The target was deoxyuridine 5'-triphosphate nucleotidohydrolase from Pseudomonadota.

Target sequence: MTVPMTVQMKVLNERIRELGLPSYGSDKAAGLDLRACLEEPVSVAPGQTVMVPTGIALHIDDPDYAGFIYARSGLGAKTGLVPGNLVGVIDADYQGEVMVAAWNRNRPDAQPVTINPGDRIAQMVIGRVQRIVLEEVNAFETSVRGVGGFGSTGVA

Starting minibinder sequence: SAEVPIMDRDADPDDEAEARRYLAQLRAFLKYHGIPADHDDAERILGGFGNPGMSERVLELFAQ

Co-folded model of the target and the binder:
Amino acid sequence: MTVPMTVQMKVLNERIRELGLPSYGSDKAAGLDLRACLEEPVSVAPGQTVMVPTGIALHIDDPDYAGFIYARSGLGAKTGLVPGNLVGVIDADYQGEVMVAAWNRNRPDAQPVTINPGDRIAQMVIGRVQRIVLEEVNAFETSVRGVGGFGSTGVA
Amino acid sequence: SAEVPIMDRDADPDDEAEARRYLAQLRAFLKYHGIPADHDDAERILGGFGNPGMSERVLELFAQ
């Protein structure tokens, strides 16, 4: 049926081989787990953001696709560590190291969160993207949902 | 630590001492990882911290 897309990967820091290269966590997982390529644990205090290297780079090349970096399910709820805003999108021509911005959004009086070498800190999904051409208009044609009310109309 | 850049999301961009501390941290990170210390790489890393004011201030200092 559908053949998996091939994406080129470079290992930029050999440490990631022992810590764990990106992989799907299950047969039907939507995203590749990305692991922290660190020498030693990093402590992230409430309100801090850390730029975590993954030790790898990707080259998608095909402009119909992009990489999307998302929070892992449950990690944020358990620790308060969420993706920042550095890279939600990896463009097809990006060849630099994949990095994850990790933000401790806990209240100031909470404990720091530790990121250990090899921790799964995010997931990346390769998704199809559609480029568009914008056509500027002054008005839209009216549709069923147009600018109509969100309740019943003609009630008054 | 010097191995990964860390920034407070509410750090005051007018705090010159803090800005220079973040700059030193960034330069140490780039050097340790063998990343060319050019403006594009610095801007990319700084853009991830969620503090645009401090990131802009650090980038200005980096360019000096």

All structures and binding outcomes here were computed, and no measured affinities support them.

The first mutant combined V to M at position 4 with R to L at position 44, and was predicted to bind far more weakly than the starting design. Binder V4, in a loop, had packed against target V42 and V50, while R44, in the second helix, had rested on target Y94. The mutant could not be placed reliably, and either change may have been responsible.

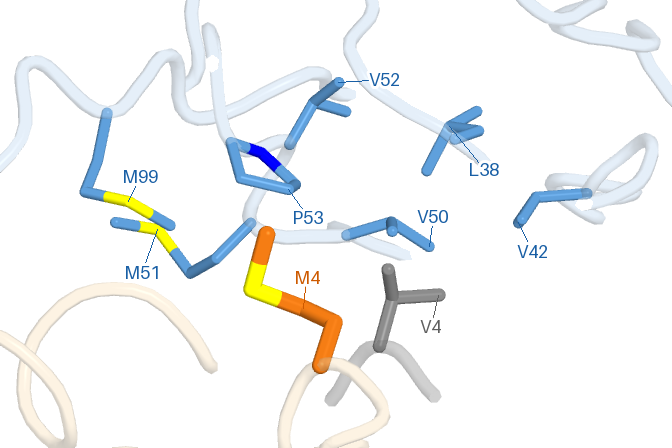
V to M at binder position 4 near target V42 and V50, with the old side chain gray, the new one orange and target residues blue. Throughout, dashed lines are the polar contacts of just the one model drawn; the description keeps to bonds found in a majority of the models.

Changing I to V at position 35 and F to L at position 49 made the modelled interaction stronger. Loop residue I35 had only grazed target M99, and valine made no lasting contact. In the second helix, L49 kept phenylalanine's backbone hydrogen bond to target T49 and its packing on T49 and M51, and also reached V50. Leucine may fit this strand better, although neither change was tested alone. Binder I6 also gained target V44, and E3 no longer lay near the like-charged target E39. This mutant became the current lead.

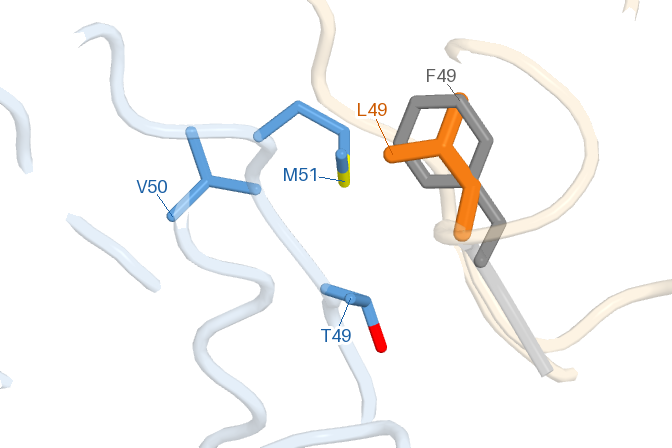
F to L at position 49, beside target T49, V50 and M51.

With V to T at position 4, the modelled interaction became much weaker. Valine had packed on target V42, V50 and P53, and no dependable pose emerged for the mutant. Threonine is similar in shape but replaces a methyl with a hydroxyl, which may have been costly against this nonpolar patch in this particular lead.

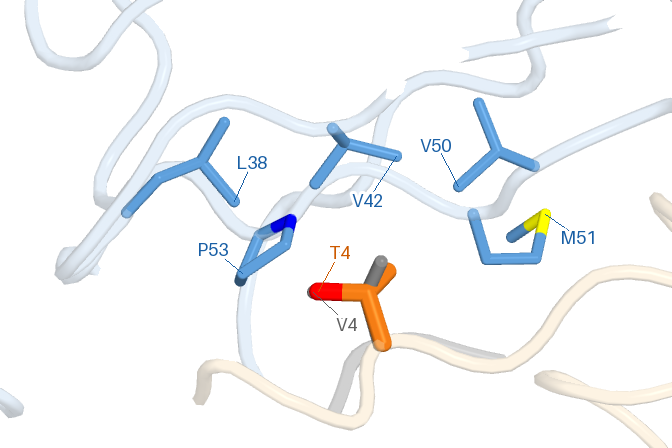
V to T at position 4, overlaid on the earlier pose, near target V42, V50 and P53.

R to D at position 44, together with L to M at position 49, was predicted to be severely damaging. The short aspartate merely brushed target M51 and Y94, whereas arginine's long chain had packed on Y94. M49 kept the backbone hydrogen bond but lost target V50, and binder I45 lost target M99. A new hydrogen bond from binder Y32 to target R15 apparently could not offset the thinner packing.

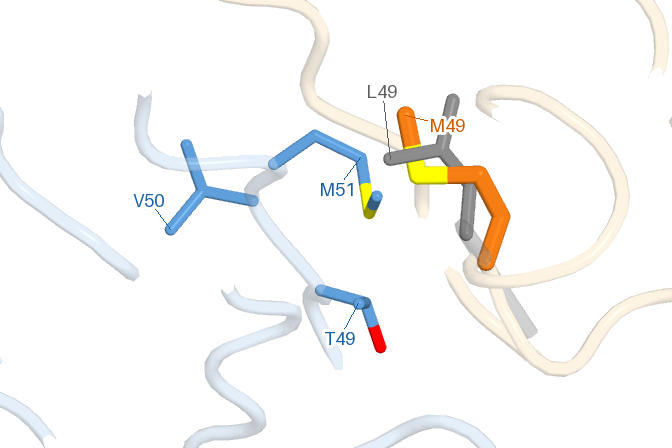
L to M at position 49, with target T49, V50 and M51.

The mutant carrying I to R at position 45 and L to M at position 49 was predicted to bind more weakly. In the second helix, R45 retained isoleucine's packing on target M51 and M99 and added a hydrogen bond to Y94, while M49 kept all of leucine's contacts. Binder R44 gained a salt bridge to target D91, and I6 lost V44. The added polar contacts brought no net benefit, perhaps because a charge sat poorly against the methionines.

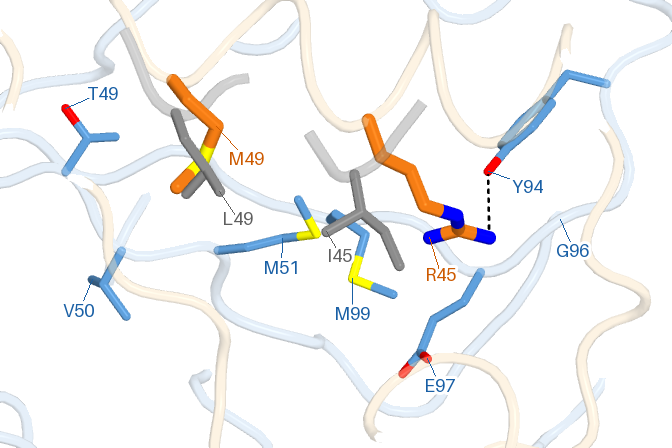
I to R at position 45 and L to M at position 49, near target T49, M51, Y94 and M99.

Predicted binding fell sharply with R to L at position 9 and L to K at position 49. Loop residue R9 had packed on target W103 and formed a backbone hydrogen bond with G47, and L49 had covered target T49, V50 and M51. The mutant had no reliable pose. Removing arginine from an aromatic ring and putting a charge on a largely nonpolar surface were both plausible causes.

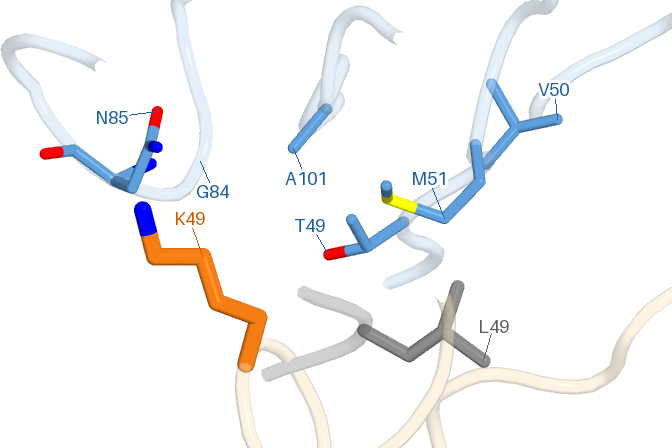
L to K at position 49, overlaid on the earlier pose, near target T49, V50 and M51.

I to V at position 6 and D to E at position 8 together made the modelled interaction far weaker. Both lay in the binder's strand, where I6 had packed on target V44, Q48 and V50, and D8 had hydrogen-bonded to Q48. The mutant's placement was uncertain, but the result suggested that side-chain length mattered at one or both positions.

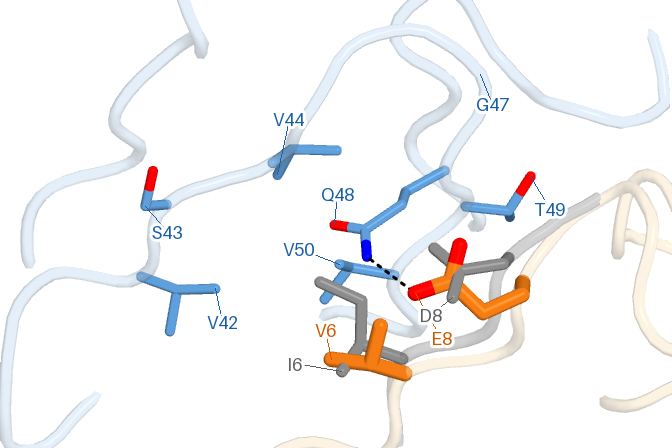
I to V at position 6 and D to E at position 8, near target V44, Q48 and V50.

M to F at position 7 was predicted to be highly damaging, and left no credible pose. This strand residue had met target T49 through a backbone hydrogen bond, which phenylalanine could in principle also form, so the contacts did not explain the loss.

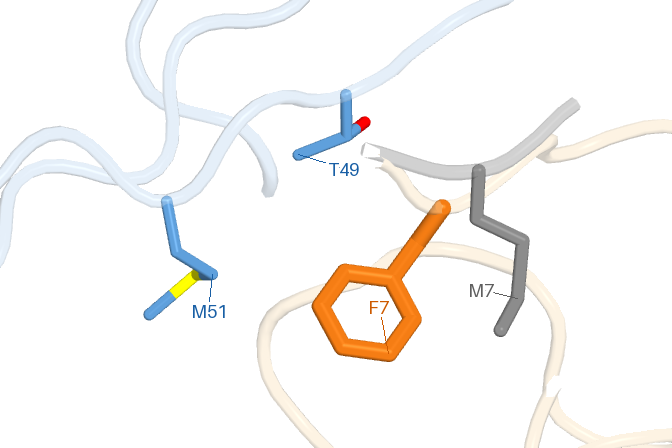
M to F at position 7, beside target T49 and M51.

A mutant with R to T at position 9 and I to V at position 45 was predicted to bind much more weakly. Its position on the target was unresolved. Both changes shortened side chains that had packed on the target, R9 on W103 and I45 on M51 and M99, so lost reach at either site could have accounted for the result.

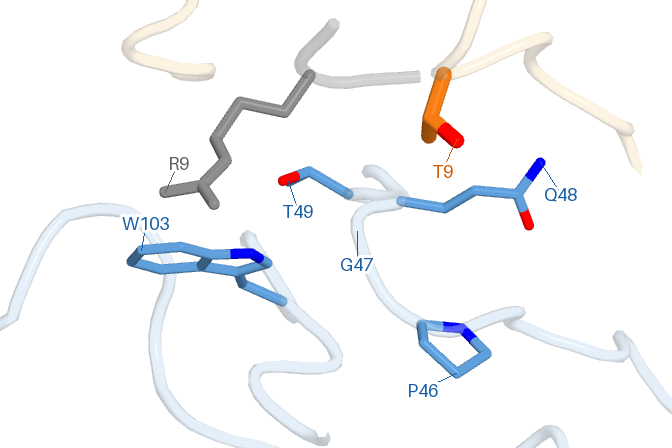
R to T at position 9, overlaid on the earlier pose, near target G47 and W103.

Changing F to M at position 29 greatly weakened the modelled interaction. From the first helix, F29 had packed on target P53 and M99, and the mutant found no trustworthy pose. Since methionine is also hydrophobic, the broad, rigid ring probably mattered, whether for meeting the target or for supporting the binder's fold.

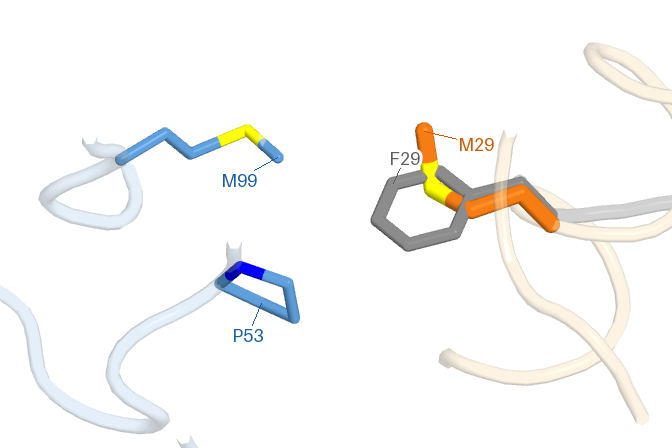
F to M at position 29, overlaid on the earlier pose, with target P53 and M99.

P to M at position 5 was predicted to be advantageous. The strand residue kept its backbone hydrogen bond with target M51 but stopped packing on it. Binder V4 and F29 lost target P53, and I6 lost V44. Meanwhile binder E3 packed on target L38 and hydrogen-bonded to the backbone of E39, despite their like charges. Removing proline's constraint may have let the strand and preceding loop settle more favorably. This mutant became the current lead.

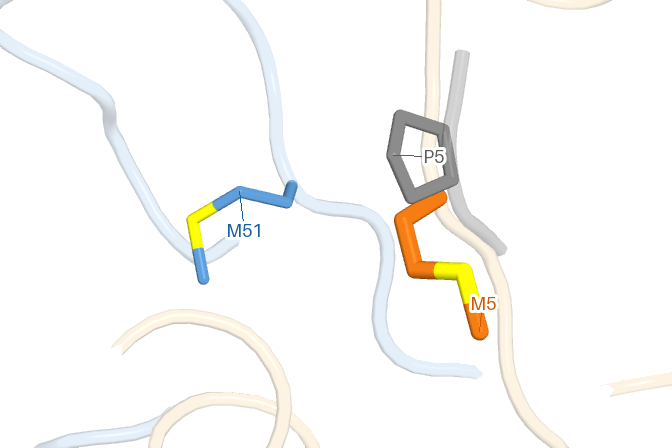
P to M at position 5, beside target M51.

Combining F to K at position 29 with Y to F at position 32 gave much weaker predicted binding. K29 still packed on target M99, but offered a charged chain in place of a ring. In the same helix, Y32 had lightly touched target R15 and E39, whereas F32 packed on N13. Binder E3 lost its packing on target E39, and H33 lost P53. The result was consistent with a preference for a ring at 29, though position 32 may have contributed.

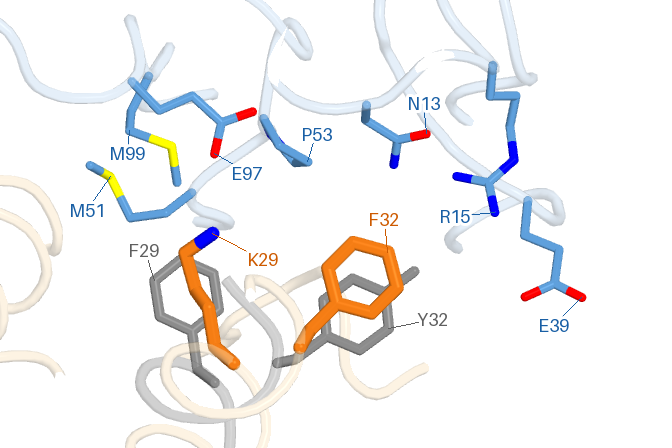
F to K at position 29 and Y to F at position 32, near target N13, R15, E39 and M99.

The modelled interaction became far weaker with M to G at position 7, and no reliable pose remained. Glycine's flexibility may have loosened the strand's pairing with target T49. Since phenylalanine had also fared badly, methionine's size and shape probably helped to hold the strand in place.

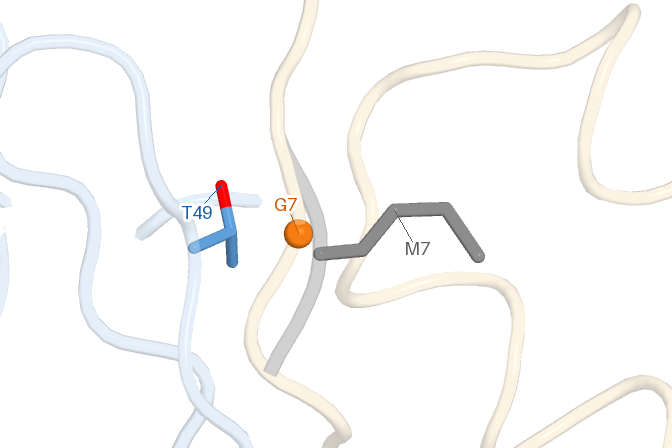
M to G at position 7, overlaid on the earlier pose, beside target T49.

M to R at position 7, paired with F to L at position 29, was predicted to be very damaging. The changes affected the residue paired with target T49 and the ring resting on target M99. The mutant could not be positioned with confidence, and both sites had already been sensitive to single changes.

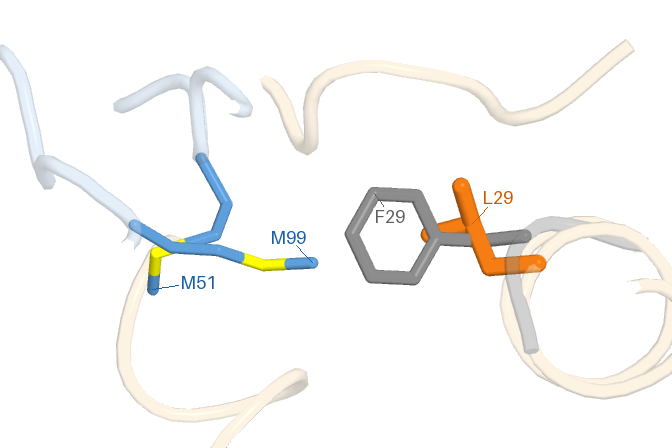
F to L at position 29, overlaid on the earlier pose, with target M51 and M99.

The mutant with A to P at position 2 and V to I at position 35 was predicted to bind more tightly. Neither alanine nor proline at 2 made a persistent target contact, and the restored I35 only skimmed target M99, which valine had not reached. These contacts explained little, although proline may have stiffened the loop ahead of the strand. Both changes were carried forward in the current lead.

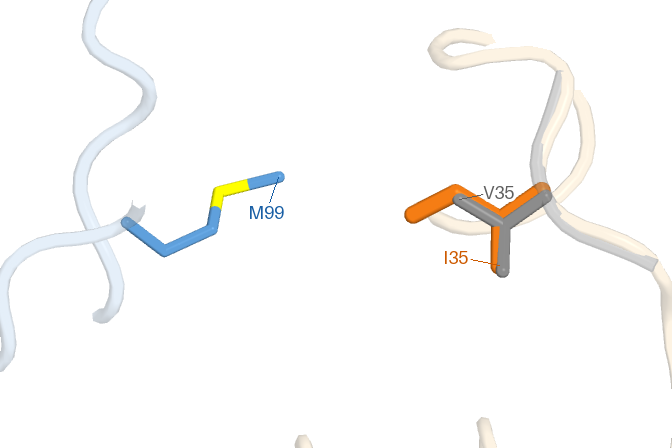
V to I at position 35, near target M99.

E to Y at position 3 and R to K at position 9 made the modelled interaction much weaker. Y3 removed the like-charge pairing, hydrogen-bonded to target E39 and packed on E39 and E40, but gave up glutamate's packing on L38 and its bond to the E39 backbone. K9 kept arginine's contacts with target G47 and W103 but lost the hydrogen bond to T49. Binder Y32 gained a hydrogen bond to target E39, while H33 lost M99. The lost contacts seemed to matter more than the relief of charge repulsion.

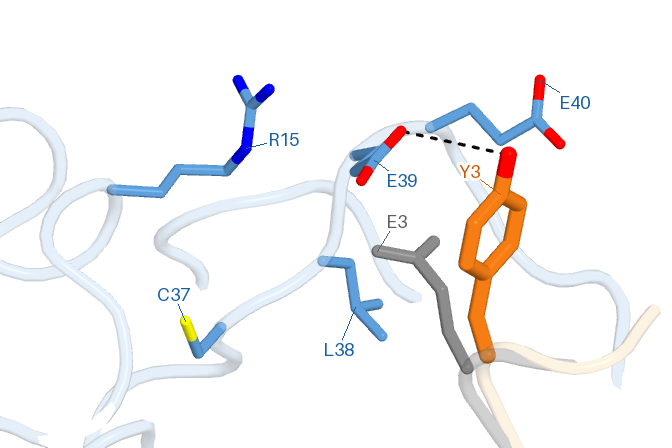
E to Y at position 3, near target L38, E39 and E40.

Weaker binding was predicted for I to L at position 6 with M to I at position 7. L6 kept target V50 but lost isoleucine's packing on Q48, while I7 preserved the backbone hydrogen bond to T49. Binder L49 regained target V50. The strand pairing thus survived, but its side chains may have fitted less well.

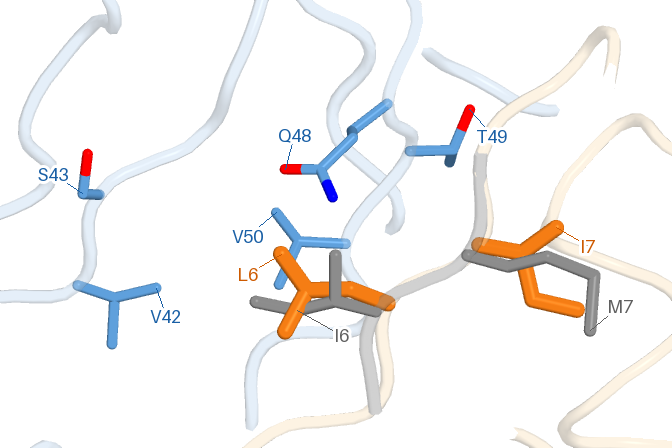
I to L at position 6 and M to I at position 7, near target Q48, T49 and V50.

V to T at position 4, made on the current lead, was predicted to be tolerated, with about the same binding, and was not retained. Threonine kept valine's packing on target V50 but lost V42. The same change had been very damaging earlier, so its cost evidently depended on the surrounding sequence. The neighboring E3 contacts may now have steadied the loop.

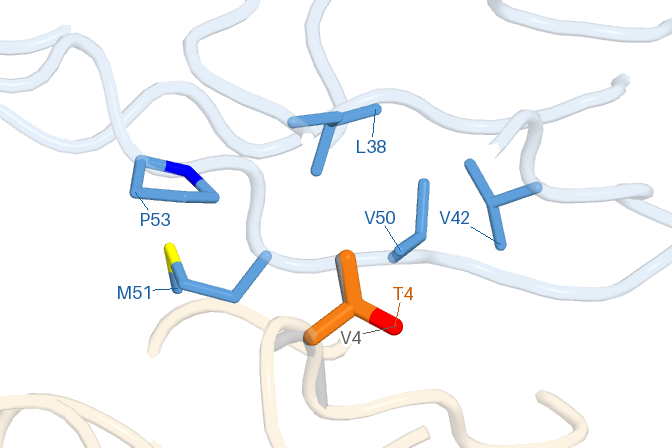
V to T at position 4, near target V42 and V50.

The best design differed from the start by A to P at position 2, P to M at position 5 and F to L at position 49. It had a confidently modelled interface and was predicted to bind far more tightly.

Final sequence: SPEVMIMDRDADPDDEAEARRYLAQLRAFLKYHGIPADHDDAERILGGLGNPGMSERVLELFAQ

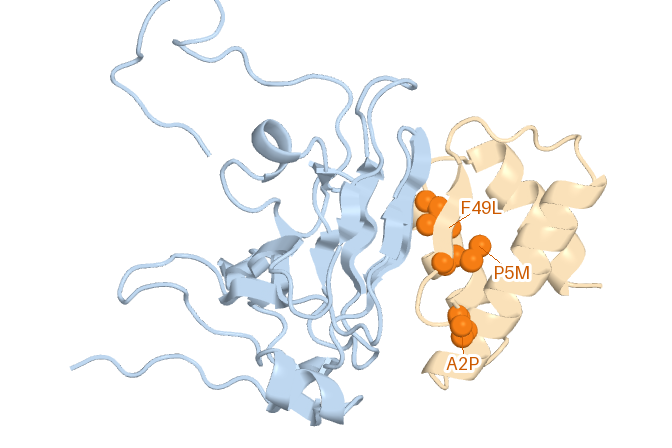
The final complex, with the target pale blue, the binder pale orange and side chains that differ from the start as orange spheres.

For this target, the predictions favored a binder whose residues 5, 7 and 9 formed backbone hydrogen bonds with target M51, T49 and G47. They preferred methionine over proline at 5, and methionine over phenylalanine or glycine at 7. Around this strand, the favored design had a small branched residue at 4 on target V50, isoleucine at 6 on Q48 and V50, aspartate at 8 bonded to Q48, and arginine at 9 reaching W103 and T49. Glutamate at 3 was acceptable beside target L38 and E39 despite its charge.

From the helices, the predictions favored an aromatic ring at 29 against target M99, with H33 on P53 and M99, a long side chain at 44 on Y94, and leucine at 49 on T49 and M51. Apart from positions 4, 5, 7 and 29, these preferences rested on paired changes or on contacts alone. The predictions argued against removing the ring at 29 and, less directly, against shortening residues 6, 9 and 44 or placing charges at 29, 45 and 49, against the target's methionine-rich surface.